# Minibinder substitutions against the Spirurina GPN-loop GTPase

Target, the GPN-loop GTPase from Spirurina: MVVVRPPSKLQESIYSYVKYLDEIIGFFVVEDHIMQTESSLVTAAYKDQLWEMALHQVTTTMNSHFGGCLDVEMMLKMKKVILLFALTMKSYGFGIGSLYTLLQNFRDQYNEILMREYCAQFERDLENDNYTPITANDEKEFKAVVTQFPFYKRGMDQVIH

Starting binder: MSDDFDDIEDLNWVSPDAVPPVFRQAVVEGYKEMRKKDGISKEEFRPLITEELIKLFRSLLKA

All structures and binding changes here were computed, and none was measured.

## Round 1: A to M at position 26, K to L at position 42

In the binder's first helix, A26 touched target F142; in its second, K42 touched target L126 and hydrogen-bonded to its backbone. Predicted binding matched the starting design, which remained the reference. M26 met target E141 instead, and L42 kept the L126 contact without the hydrogen bond, suggesting that bond was dispensable.

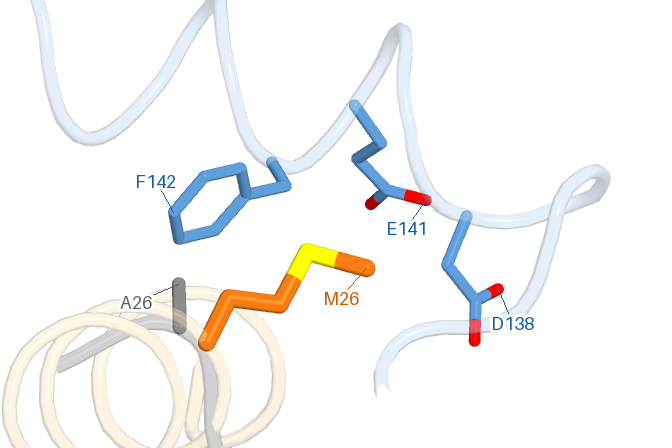
A to M at position 26, old binder overlaid on the new pose, with the old side chain gray, the new orange, and target D138, E141 and F142 blue. Dashes in these pictures mark polar contacts in a single prediction; the text follows the consensus of the predictions, so the two can differ.

## Round 2: W to H at position 13, V to W at position 19

Both positions lay in the binder's opening loop, W13 against target K79, L103, F106, R107 and Y110, and V19 against Y118 and F122. The variant was predicted to bind far worse and could not be placed reliably. The smaller, more polar histidine may have filled its site poorly, or tryptophan may have crowded position 19.

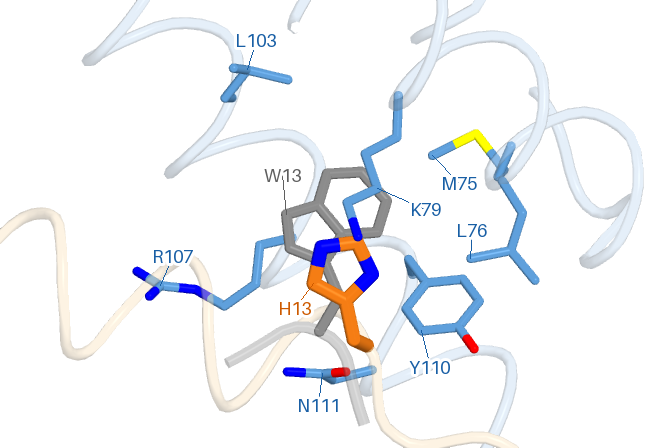
W to H at position 13, overlaid on the reference pose, near target K79, L103, R107 and Y110.

## Round 3: D to V at position 17, R to A at position 24

Binder loop residue D17 had no stable partner, while R24 in the first helix touched target F122 and formed a salt bridge with D125. Computed binding went down. V17 also found no partner, and A24 only grazed F122. Losing arginine's charge pairing and long side chain was the likelier cause, though neither substitution was tested alone.

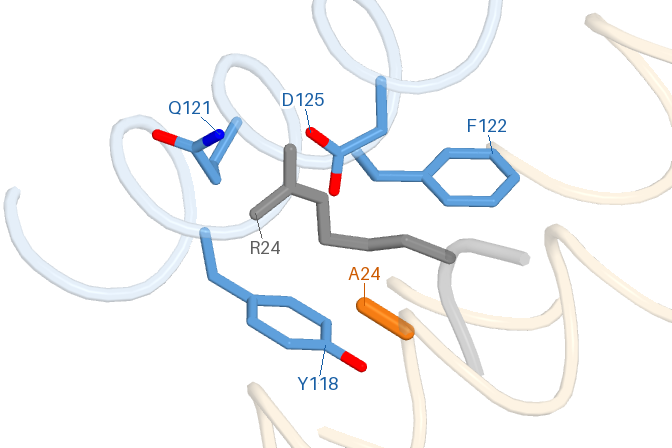
R to A at position 24, near target F122 and D125.

## Round 4: F to M at position 5, I to E at position 49

The binder's loop rested F5 on target I96, G97 and Y100, and its second helix set I49 against F151. This pair underperformed badly in silico, leaving no dependable pose. Burying a charged glutamate beside an aromatic ring was a plausible cost, although losing the ring at position 5 could have contributed.

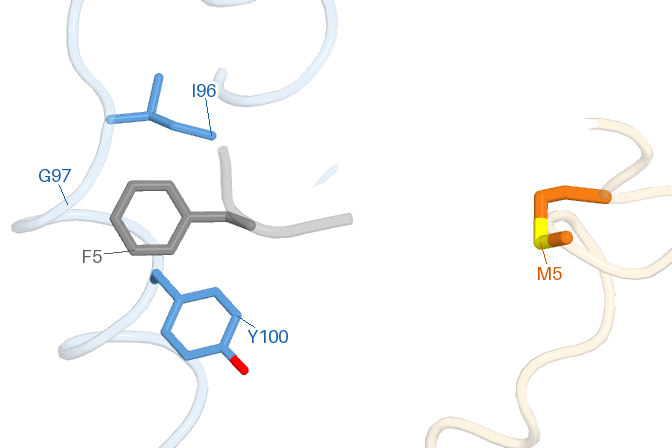
F to M at position 5, overlaid on the reference pose, near target I96, G97 and Y100.

## Round 5: P to R at position 20, E to M at position 29

Binder loop residue P20 touched target E141 and V145; E29, in the first helix, hydrogen-bonded to Y131 and touched V159. Computed binding hardly moved. R20 had no lasting contact and M29 only brushed target F142 and V159, so the original contacts probably mattered little.

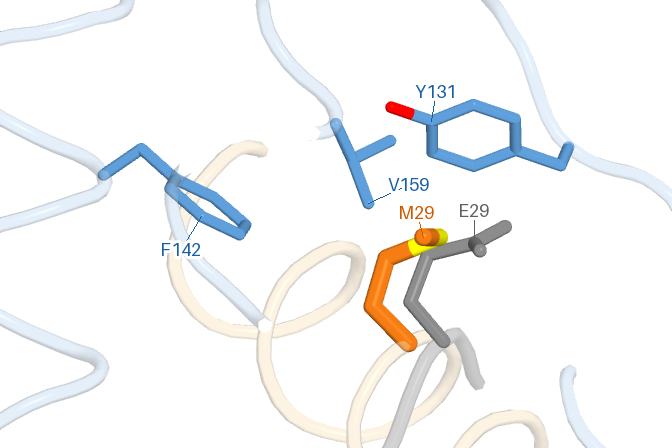
E to M at position 29, near target Y131, F142 and V159.

## Round 6: F to L at position 5, M to A at position 34

Binder F5 lay on target I96, G97 and Y100, while M34 in the first helix skimmed R154. The substitutions were expected neither to help nor to hurt. L5 kept the same partners and A34 had none. A branched hydrophobic side chain apparently served as well as a ring at position 5.

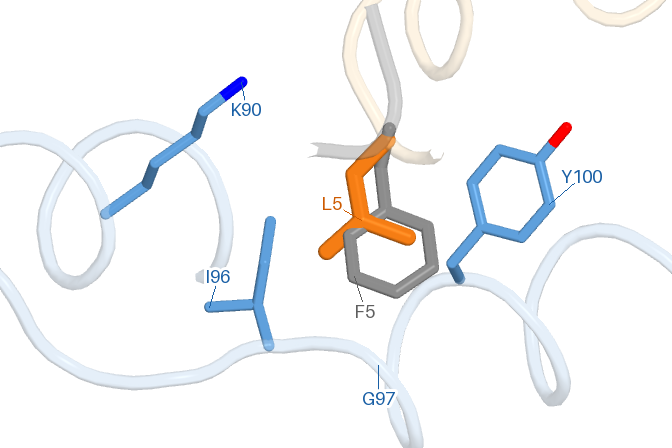
F to L at position 5, near target I96, G97 and Y100.

## Round 7: V to A at position 27, E to Q at position 52

V27 in the binder's first helix contacted target F122 and F151, and E52 in the second lay along F149, P150 and F151. The variant scored level with the reference in silico. A27 touched F122 and F149, while Q52 only grazed P150. New contacts from binder R24, A26 and I49 to target aromatics may have compensated.

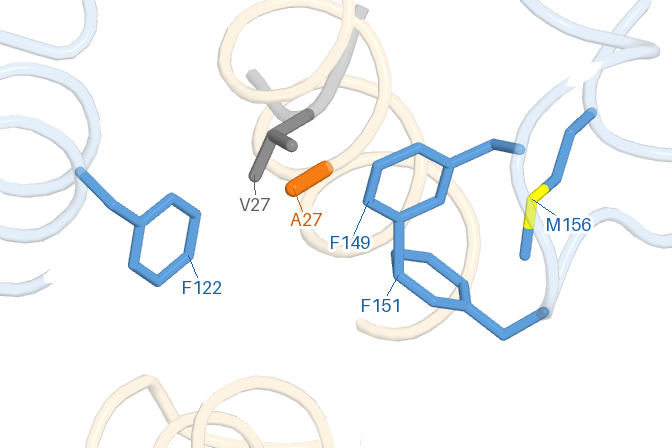
V to A at position 27, near target F122, F149 and F151.

## Round 8: V to M at position 19, M to E at position 34

Binder V19 sat against target Y118 and F122, and M34 scarcely reached R154. Predicted binding stayed about the same. Flexible, nonpolar M19 retained both aromatic partners, while E34 made no steady contact, which probably made its charge easy to accommodate.

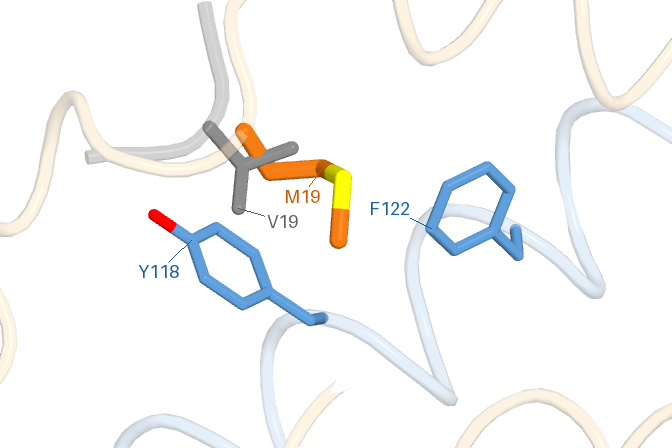
V to M at position 19, near target Y118 and F122.

## Round 9: F to L at position 23, I to Y at position 49

F23 in the binder's first helix nestled among target F122, V145, V146, F149 and F151, and I49 also touched F151. There was little change in computed binding. L23 kept only V145, and Y49 met target L126. The contacts did not explain why so much lost packing was tolerated.

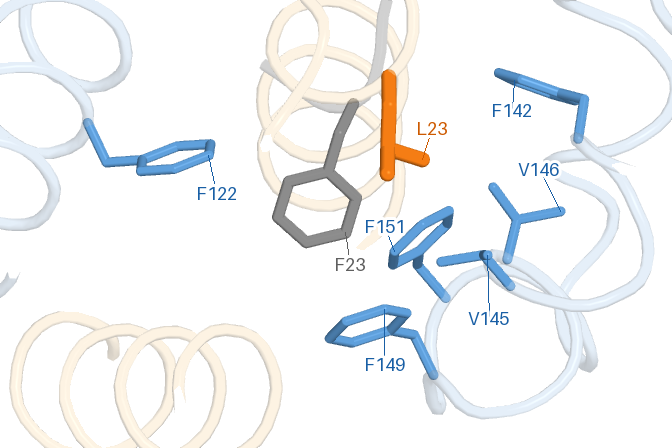
F to L at position 23, near target F122, V145, F149 and F151.

## Round 10: W to F at position 13, L to M at position 61

Binder W13 lay among target K79, L103, F106, R107 and Y110, while L61, late in the second helix, touched N111. The pair was predicted to bind better, and both substitutions entered the new reference. F13 exchanged target L103 for L76 and kept the other partners; M61 still touched N111. The compact, nonpolar phenyl ring may have fitted this site better, but its effect could not be separated from that of M61.

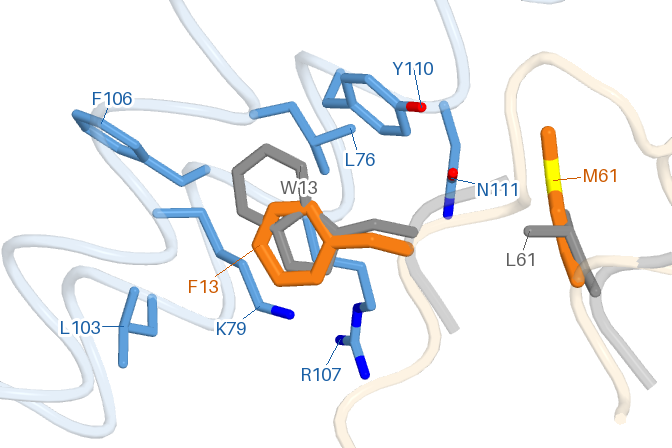
W to F at position 13 and L to M at position 61, near target L76, F106, Y110 and N111.

## Round 11: A to I at position 26, F to L at position 57

Binder A26 now touched target F142 and V146, and F57 in the second helix covered L114, M115 and Y118. The variant underperformed the reference in silico. I26 gained target V145 as binder V22 lost it, and L57 no longer reached L114. Leucine's shorter reach or isoleucine's added bulk could have been responsible.

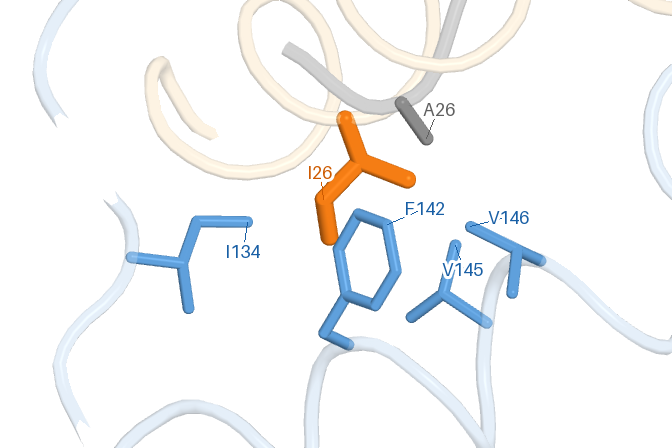
A to I at position 26, near target F142, V145 and V146.

## Round 12: E to K at position 9, F to M at position 13

In the binder's loop, E9 touched target L87, and F13 contacted L76, K79, F106, R107 and Y110. Computed binding fell sharply. M13 kept those partners, but K9 had none, binder D6 lost its salt bridge to target K90, and D7 its hydrogen bond to Y100. Reversing a charge may have unsettled this acidic stretch, or methionine may have packed less snugly than a flat ring.

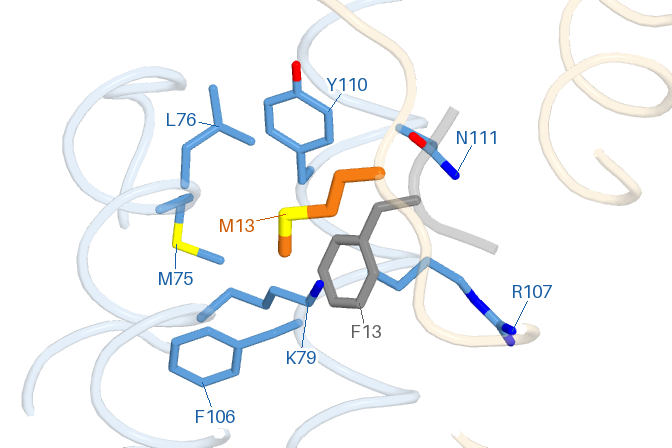
F to M at position 13, near target L76, K79, F106 and Y110.

## Round 13: K to V at position 37, M to Q at position 61

K37 in the binder's first helix brushed target Q158, and M61 touched N111. Predicted binding was essentially unchanged. V37 had no stable partner and Q61 stayed against N111, suggesting that position 61, facing a polar residue, did not need to be hydrophobic.

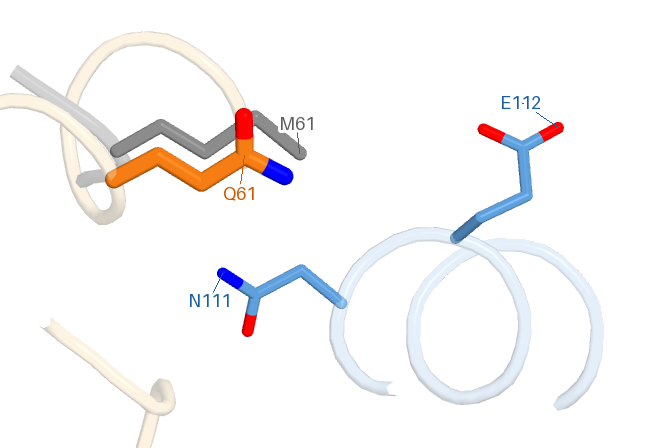
M to Q at position 61, near target N111 and E112.

## Round 14: V to H at position 28, K to L at position 42

V28 in the binder's first helix touched target D125 and Y131. Binder K42 held its contacts with target L126 and, in this reference, a salt bridge to E127. The variant performed about as well in silico. H28 hydrogen-bonded to target D129 and touched Y131, while L42 rested on L126 and E127. The new bond may have offset the lysine's lost polar contacts, or neither mattered much.

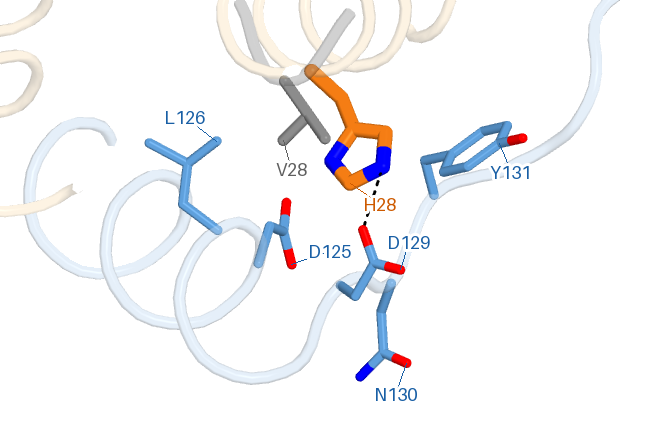
V to H at position 28, near target D125, D129 and Y131.

## Round 15: F to T at position 13, E to V at position 33

Binder F13 occupied the site lined by target L76, K79, F106, R107 and Y110, whereas E33 in the first helix just reached V159. These substitutions were expected to hurt greatly, and no trustworthy pose emerged. Since E33 was peripheral, the likelier explanation was that small, polar threonine left the ring's site underfilled.

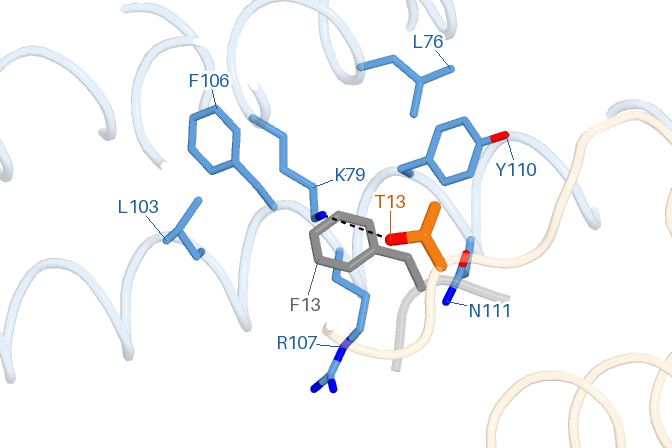
F to T at position 13, overlaid on the reference pose, near target L76, F106, R107 and Y110.

## Round 16: R to K at position 46, L to F at position 53

In the binder's second helix, R46 formed salt bridges with target E123 and E127, and L53 touched C119 and F122. Computed binding rose by a large margin, and both substitutions were kept. K46 retained only the E127 bridge, while F53 added target M115 and Y118 to leucine's partners. Broader packing by the ring probably outweighed both the lost bridge and a newly close approach of like charges, binder E43 and target E127, though neither substitution was tested separately.

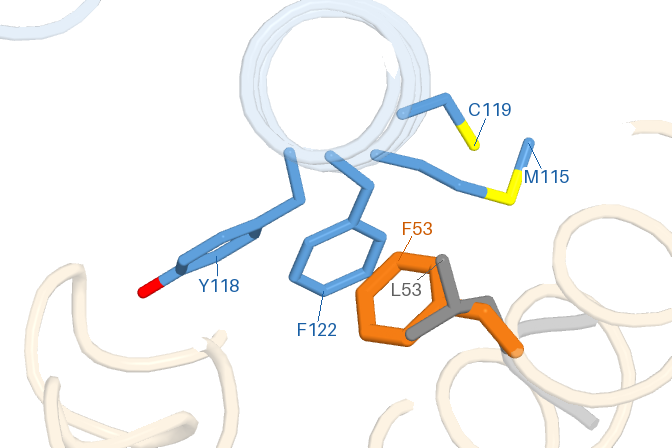
L to F at position 53, near target M115, Y118, C119 and F122.

## The resulting design and what the predictions favored

The best design came from round 16 and was predicted to bind far better than the start. It carried W to F at position 13, R to K at position 46, L to F at position 53 and L to M at position 61.

Final binder: MSDDFDDIEDLNFVSPDAVPPVFRQAVVEGYKEMRKKDGISKEEFKPLITEEFIKLFRSLMKA

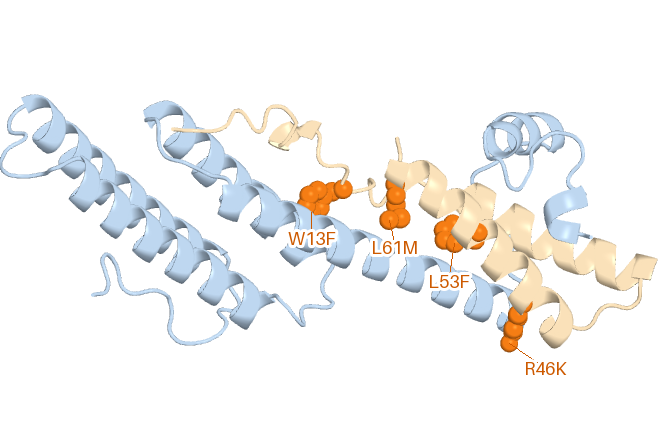
The final complex, target pale blue and binder pale orange, with side chains that differ from the start as orange spheres.

Because substitutions came in pairs, preferences at single positions remained inferences. The predictions favored phenylalanine at binder position 13, against target L76, F106 and Y110, and at position 53, against M115, Y118, C119 and F122. They also favored keeping binder R24 paired with target D125, F57 beside L114, and the acidic loop that presented D6 to K90 and D7 to Y100.

Some hydrophobic binder positions were adaptable: 5 and 23 accepted leucine, 19 methionine and 49 tyrosine. Positions 20, 29, 34, 37, 42 and 61 also tolerated change. The predictions argued against histidine, methionine or threonine at position 13 and against shortening R24. With less certainty, they disfavored lysine at position 9, tryptophan at 19, glutamate at 49, and isoleucine at 26 combined with leucine at 57.